# Substitutions in a nanobody against an NAD(P)H-dependent FMN reductase

The site on this Pseudochrobactrum NAD(P)H-dependent FMN reductase poses a mixed chemical problem. Nonpolar proline, leucine and methionine side chains lie among glutamates, an arginine and exposed backbone groups. A binder has to cover the greasy surfaces while leaving the polar groups with water or a suitable partner.

Target sequence: MPKLYTIICATRSARHGDKFAKWFNDFAAANSDFDAELVDLAEVKLPFFDESTHPRAQKYEHEHTKKWSKLIDAGDAFVFVIPEYNYSPPAEFFNAVNFLNTEWNYKPAAIMSYGGVSGGLRSAQVARSHLSTLRMMPLPEGIPLPNYPQFLNENGEFVATEMVEASAKTVLAELKVWNDGLQTIRNK

Starting nanobody sequence: QVQLQESGGGLVQAGGSLRLSCAASGSILSGYAMGWYRQAPGKEREFVAGIIDPDNIDYADSVKGRFTISRDNAKNTVYLQMNSLKPEDTAVYYCAVLAGVAVGFLIGELRYAAYWGQGTQVTVSS

Modelled complex:
Amino acid sequence: MPKLYTIICATRSARHGDKFAKWFNDFAAANSDFDAELVDLAEVKLPFFDESTHPRAQKYEHEHTKKWSKLIDAGDAFVFVIPEYNYSPPAEFFNAVNFLNTEWNYKPAAIMSYGGVSGGLRSAQVARSHLSTLRMMPLPEGIPLPNYPQFLNENGEFVATEMVEASAKTVLAELKVWNDGLQTIRNK
Amino acid sequence: QVQLQESGGGLVQAGGSLRLSCAASGSILSGYAMGWYRQAPGKEREFVAGIIDPDNIDYADSVKGRFTISRDNAKNTVYLQMNSLKPEDTAVYYCAVLAGVAVGFLIGELRYAAYWGQGTQVTVSS
């Protein structure tokens, strides 16, 4: 089964992305052939980028980088769960992605975005542009959560709507299509 | 649970105008891509216009400059203002909401339509 990582990209204590990502990870496990695993950048705890050599050389000095590299290298497909902070992804997203290079190559990625009226779509476009430079296939499909408080019940728990589920199914189908093709490149 | 209801169709003379409405219920659809599609007798359903937000709108070439799509998120409703109507605009017009569309150029892709309305007839007489 191909490995799918759902990555929680917001790390502040008052974040909501962990609930959305946990739901998607469980949905993927139940509704796809992916081996789904949740990755929380708050637990990965990368410092600001601190490698002295370009990541393409893979001459990592620090154990946090080596561990991050090993984790990401084992992944076949990715979903990044991102808020829209000033139309953009949080700093944690850029930092984690910038730590590595070839570990990302020829792998599909999708964005589960959240925010106000636009559902974080501006942040999602910034993320897609960034991921493309790493030879990833950032899907044009995505899972927006517009006006995201509407998805939280009285206990602060995420309650997915039919539209969220339909969007997730669409993304999972496209991640499979692209991974099946890109795997042939990775296995050369 | 998502339900879409079109209204505003009817008979109009060539050169006339109509405004279609698509009211959504069962879910708040602001932020999701929604669109108008049409099907003339004996033809395949085709894209007319779609919207995610004011910065992400697309039109079929055949209606550009004549039709305007808009949405009122507070009313959970999408509109199609159709001006300068022609007999070839005669069709059943359907509203749809699209799942998984996060970029504007996918708005016209029928395969993303997750829920459809029942349709409203527009007939343009010469």

Nothing here is measured: structures and outcomes alike are computed predictions. Numbering runs sequentially along each chain and follows no antibody scheme. Each mutant is built from and compared with the reference, the best design so far, which is initially the starting nanobody. All substitutions are in the binder, whose recognition loops are CDR1, CDR2 and CDR3.

## S30→A, D53→F and Y112→E

S30 in CDR1 hydrogen-bonds to target N147, and D53 in CDR2 grazes target S118. Y112 in CDR3 hydrogen-bonds to target E141 and rests against E141 and T170. If S30→A, D53→F and Y112→E are made, binding is predicted to be far poorer.

The mutant has no reliable placement on the target. A glutamate at 112 could repel target E141, but its effect cannot be separated from the other two.

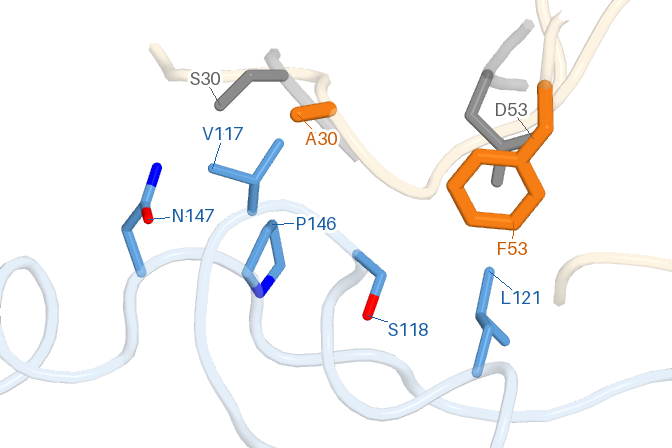
S30→A and D53→F near target V117, S118 and N147, with old side chains gray, new ones orange and target residues blue. Throughout, dashed lines are the polar contacts of just the one model drawn; some don't hold up in repeat predictions, and the text doesn't count them.

## D53→R, L106→I and Y115→W

D53 lies at the edge of the interface by target S118. In CDR3, L106 covers target P140 and E141, and Y115 lies against target E162 and M163. Predicted affinity after D53→R, L106→I and Y115→W: greatly reduced.

No dependable bound arrangement emerges. The branching of isoleucine or the bulk of tryptophan may fit badly, and the charge reversal at 53 may also contribute.

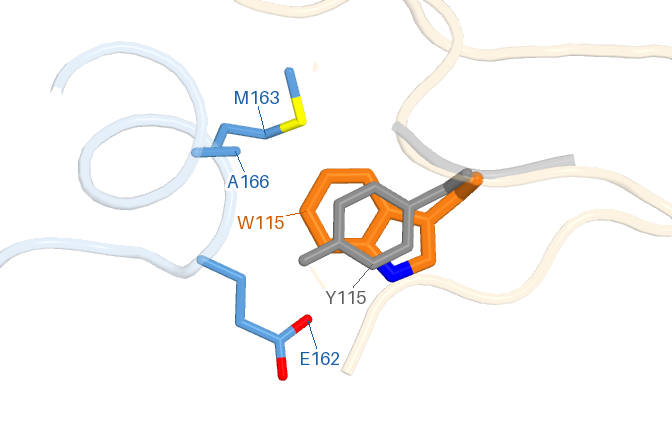
Y115→W beside target E162, M163 and A166.

## A102→T

A102 in CDR3 makes a backbone-to-backbone hydrogen bond with target P140. Following A102→T, the modelled complex is more stable, and this mutant becomes the reference.

T102 nestles against target L121, G142 and P144, and hydrogen-bonds to target R128 and the P140 backbone. Threonine probably suits this mixed patch because it offers a methyl group to the nonpolar surface and a hydroxyl to the polar groups.

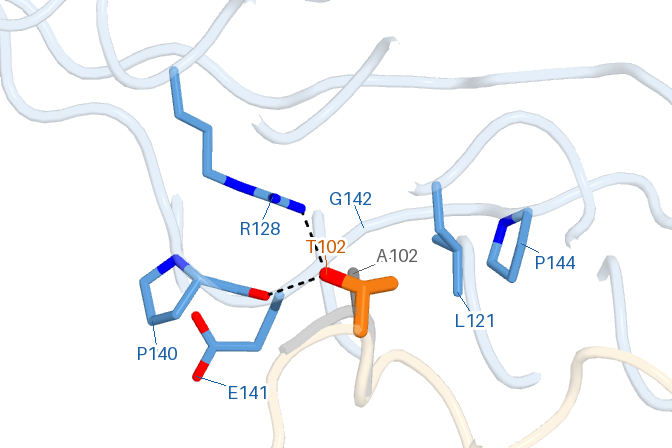
A102→T among target L121, R128, P140, G142 and P144.

## L106→F

L106 in CDR3 touches both target P140 and E141. L106→F weakens predicted binding, so leucine stays.

F106 still meets target P140 but loses E141. A flat, rigid ring apparently follows this stretch of target loop less well than leucine does, despite offering more nonpolar surface.

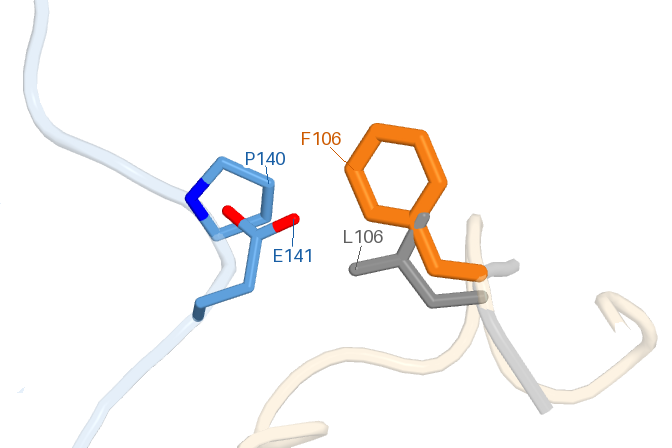
L106→F beside target P140 and E141.

## I28→T, I107→L and L110→E

I28 in CDR1 leans on target Q150, while I107 and L110 in CDR3 make no persistent contact with the target. Relative to the reference, I28→T, I107→L and L110→E make the nanobody a better predicted binder. All three are carried forward.

T28 only brushes target Q150, and neither L107 nor E110 engages the target consistently, so the contacts do not explain the gain. Greater polarity at 28 and 110 might favor a useful loop shape, but no single substitution can take the credit.

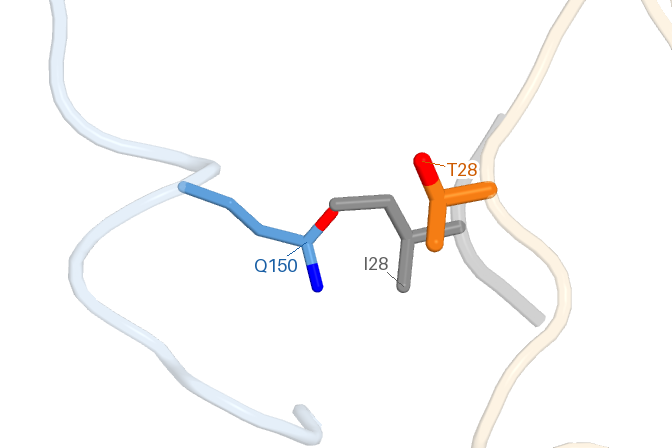
I28→T next to target Q150.

## V103→T

V103 in CDR3 sits against target P140. If V103→T is made, binding is expected to be comparable, and the reference keeps valine.

T103 holds the same contact. The two side chains are nearly identical in shape, which suggests that shape matters more here than the exchange of a methyl for a hydroxyl.

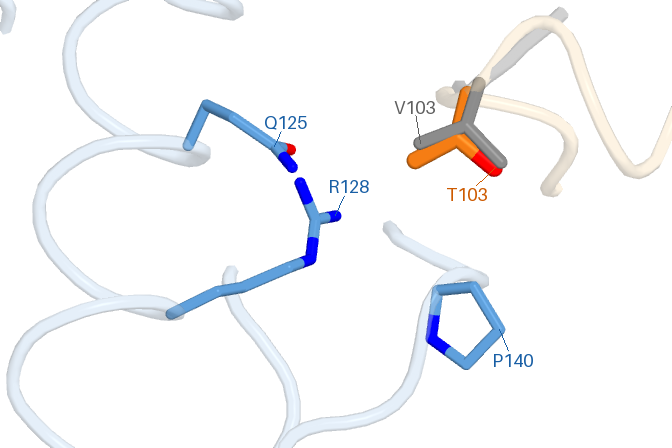
V103→T near target Q125, R128 and P140.

## I52→Y, G100→Q and T102→M

I52 in CDR2 skims target L121. The backbone of G100 in CDR3 hydrogen-bonds to target G142 and S167. T102 contacts target L121, G142 and P144 and bonds to R128 and P140. Computed affinity after I52→Y, G100→Q and T102→M: sharply reduced.

The nanobody's position becomes uncertain. All three side chains grow, so crowding is a plausible cause, and methionine also lacks the threonine hydroxyl.

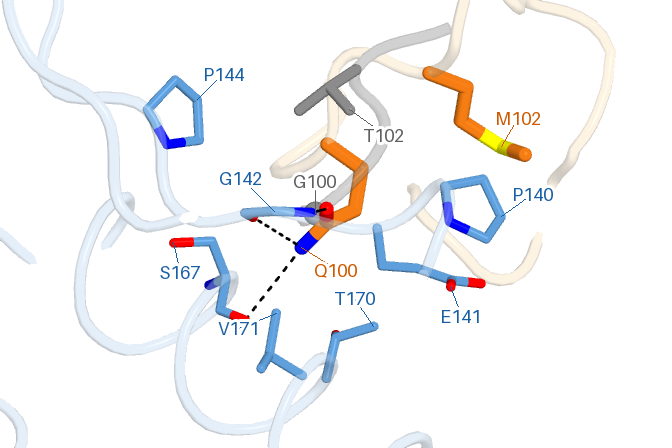
T102→M and G100→Q near target P140, G142, P144 and S167.

## Y32→V and Y115→H

Y32 in CDR1 spans target P144, P146 and M163, while Y115 rests on target E162 and M163. Following Y32→V and Y115→H, the complex is predicted to be far less stable.

V32 reaches only target M163, and H115 trades the tyrosine's packing for a hydrogen bond to target E162. In the binder's framework, V2 gains contact with target M163 as Q1 loses target E162. The new contacts seem too little to replace the nonpolar coverage of the two tyrosines.

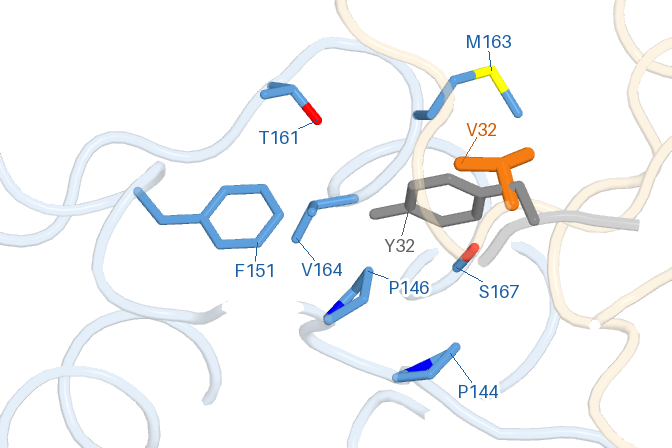
Y32→V near target P144, P146 and M163.

## L106→V

L106 lies across target P140 and E141. L106→V greatly weakens modelled binding.

V106 retains only target P140. Valine is a carbon shorter and branches closer to the backbone, so it probably cannot reach E141. The larger phenylalanine loses the same contact, suggesting that this position depends on leucine's shape as well as its hydrophobicity.

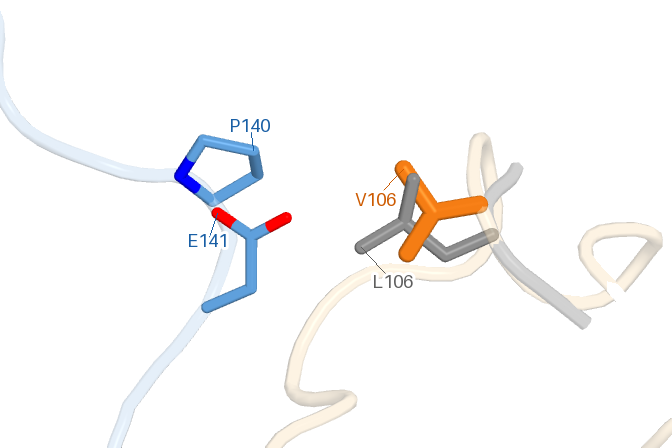
L106→V beside target P140 and E141.

## Y32→N and V97→D

Y32 covers target P144, P146 and M163, and V97, at the start of CDR3, touches the same methionine. Relative to the reference, Y32→N and V97→D make the nanobody a far poorer binder in the prediction.

The complex is too uncertain for contacts to be read. Asparagine removes a broad ring and aspartate would put a charge beside a nonpolar side chain, so either could spoil the packing around target M163.

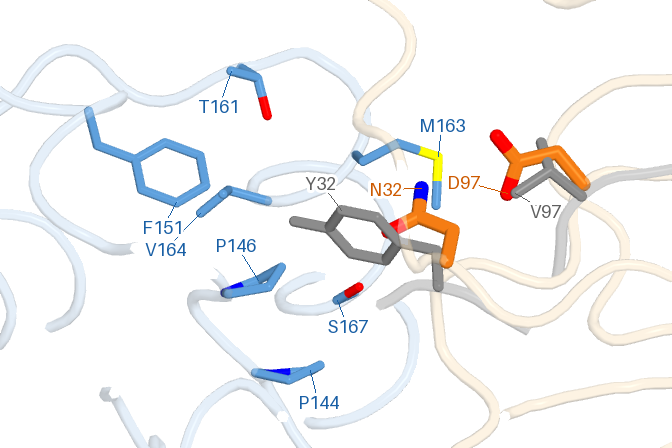
Y32→N and V97→D, laid onto the earlier design's pose, near target P144, P146 and M163.

## Y32→H and Y112→Q

Y32 lies on target P144, P146 and M163, while Y112 contacts target T170 and E141 and hydrogen-bonds to the latter. If Y32→H and Y112→Q are made, binding is expected to be much poorer.

No convincing binding geometry is found. Both replacements can form hydrogen bonds, but both are smaller and more polar than tyrosine. Lost ring surface is a likely cause, though each position's share is unknown.

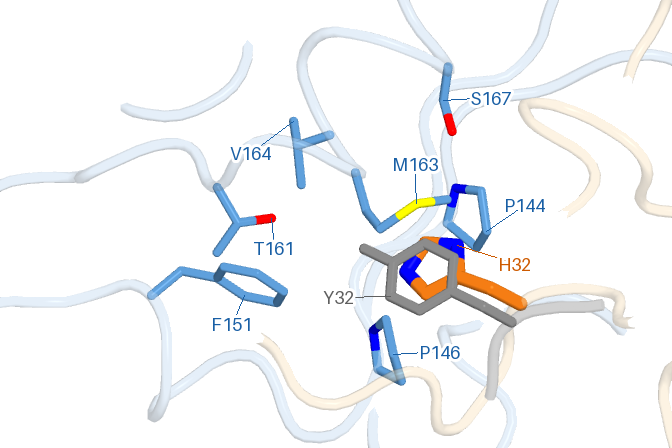
Y32→H near target P144, P146 and M163.

## L106→M, R111→H and Y112→R

In CDR3, L106 touches target P140 and E141, R111 forms a salt bridge with target E174, and Y112 engages target E141 and T170. Modelled affinity after L106→M, R111→H and Y112→R: greatly reduced.

M106 and H111 have no lasting hold on the target. R112 lies against target E141 and forms salt bridges with E141 and E174, but leaves T170. Binder S30 gains a hydrogen bond to the target V117 backbone, while binder V2 loses its bond to target E162. Salt bridges must compete with water, which may be why the new ones do not offset the losses.

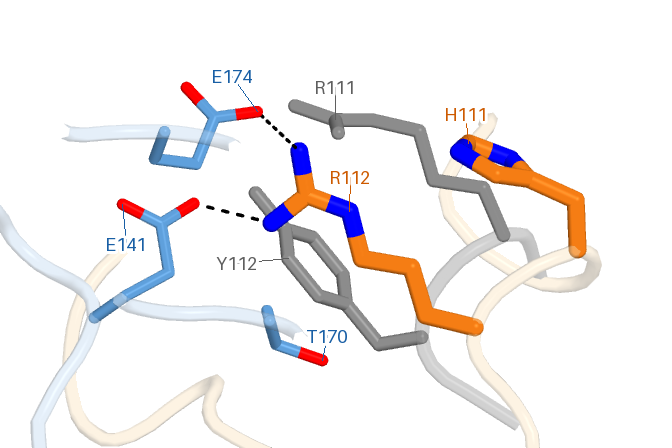
Y112→R and R111→H near target E141, T170 and E174.

## G100→E

G100 uses its backbone to hydrogen-bond with target S167 and the backbone of target G142. Following G100→E, the computed complex is far less stable.

The mutant cannot be placed with confidence. The chains approach closely here, probably leaving little room for a side chain, and nearby target E141 could repel the added charge. Crowding would also fit the earlier mutant containing the uncharged G100→Q.

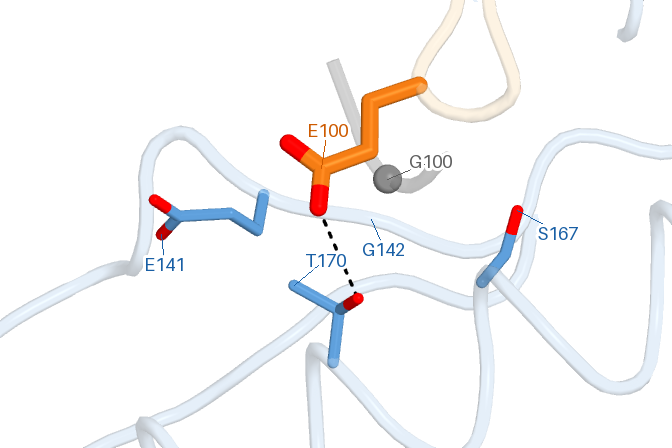
G100→E near target E141, G142, S167 and T170.

## Y115→D

Y115, near the end of CDR3, rests against E162 and M163 on a target helix. Y115→D severely weakens predicted binding.

D115 loses that packing and brings a negative charge close to target E162, which also loses contact with binder Q1. Repulsion and the missing ring probably both contribute.

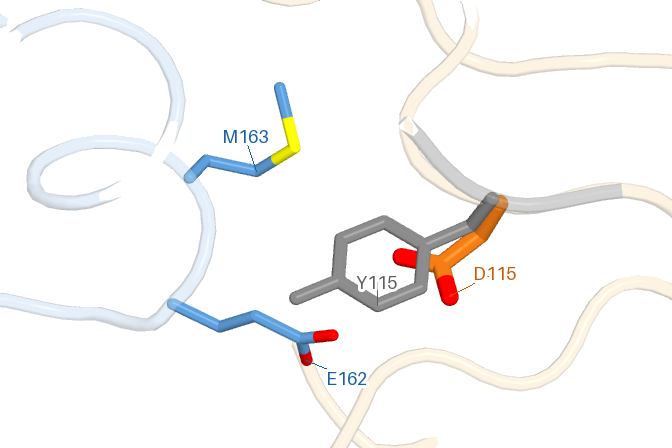
Y115→D beside target E162 and M163.

## V97→A

V97 contacts target M163. Relative to the reference, V97→A makes the nanobody a roughly equivalent predicted binder, and valine is retained.

A97 still reaches the methionine, so a small nonpolar group seems sufficient. Loss of valine's bulk is therefore an unlikely explanation for the earlier Y32→N and V97→D result.

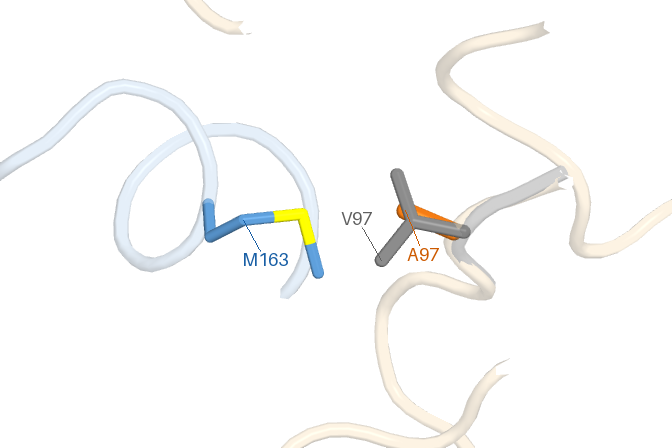
V97→A beside target M163.

## T102→S

T102 fits against target L121, G142 and P144 and hydrogen-bonds to target R128 and the P140 backbone. If T102→S is made, binding is predicted to be poorer.

S102 keeps the hydrogen bonds but loses the packing, and binder Q1 slips off target E162. Serine lacks only threonine's methyl group, so that group probably supplies part of threonine's advantage over alanine as well.

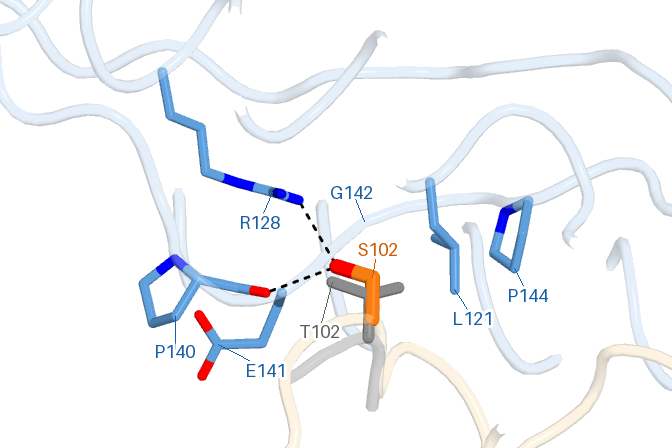
T102→S among target L121, R128, P140, G142 and P144.

## G108→S and Y115→F

G108 in CDR3 has no regular partner on the target, while Y115 lies on target E162 and M163. Together, G108→S and Y115→F strengthen predicted binding, and both are kept.

F115 preserves the tyrosine's contacts, and S108 gains no consistent ones, so the contacts do not account for the improvement. The tyrosine hydroxyl appears dispensable. Removing it may ease burial of the ring, or serine may restrict the loop, but neither change is tested alone.

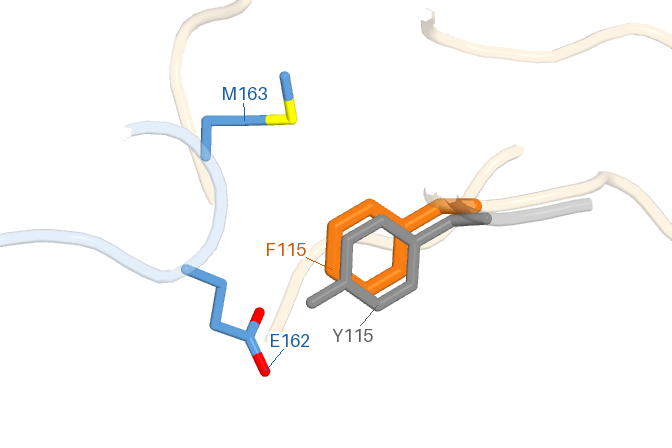
Y115→F beside target E162 and M163.

## The resulting design

The best design carries I28→T, A102→T, I107→L, G108→S, L110→E and Y115→F. It is predicted to bind far better than the starting nanobody, with moderate confidence in the modelled interface.

Final sequence: QVQLQESGGGLVQAGGSLRLSCAASGSTLSGYAMGWYRQAPGKEREFVAGIIDPDNIDYADSVKGRFTISRDNAKNTVYLQMNSLKPEDTAVYYCAVLAGVTVGFLLSEERYAAFWGQGTQVTVSS

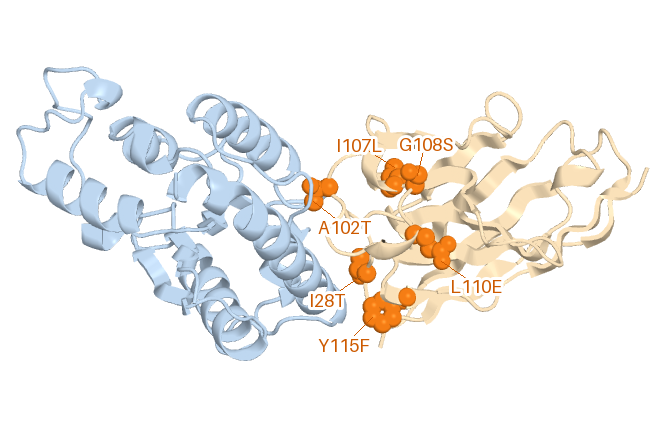
The whole final complex, with the target pale blue, the binder pale orange and side chains that differ from the start as orange spheres.

## What this target wants from a binder

The predictions favor a CDR3 that lies close along target P140 to P144. On the binder, that means glycine at 100 for backbone hydrogen bonding, threonine at 102 for combined packing and hydrogen bonding, and leucine at 106 to span target P140 and E141. Position 103 accepts valine or threonine.

Around target M163, they favor aromatic and nonpolar cover: tyrosine at binder position 32, which also reaches target P144 and P146, phenylalanine or tyrosine at 115, and valine or alanine at 97. Binder R111 and Y112 provide partners for target E174 and E141. The case for positions 32, 111 and 112 is less direct, because they change only in combined mutants.

The predictions argue against a long side chain at 100, against serine at 102, and against phenylalanine or valine at 106. They also disfavor acidic binder residues facing the target's glutamates, and giving up well-fitted nonpolar contact in return for a new hydrogen bond or salt bridge.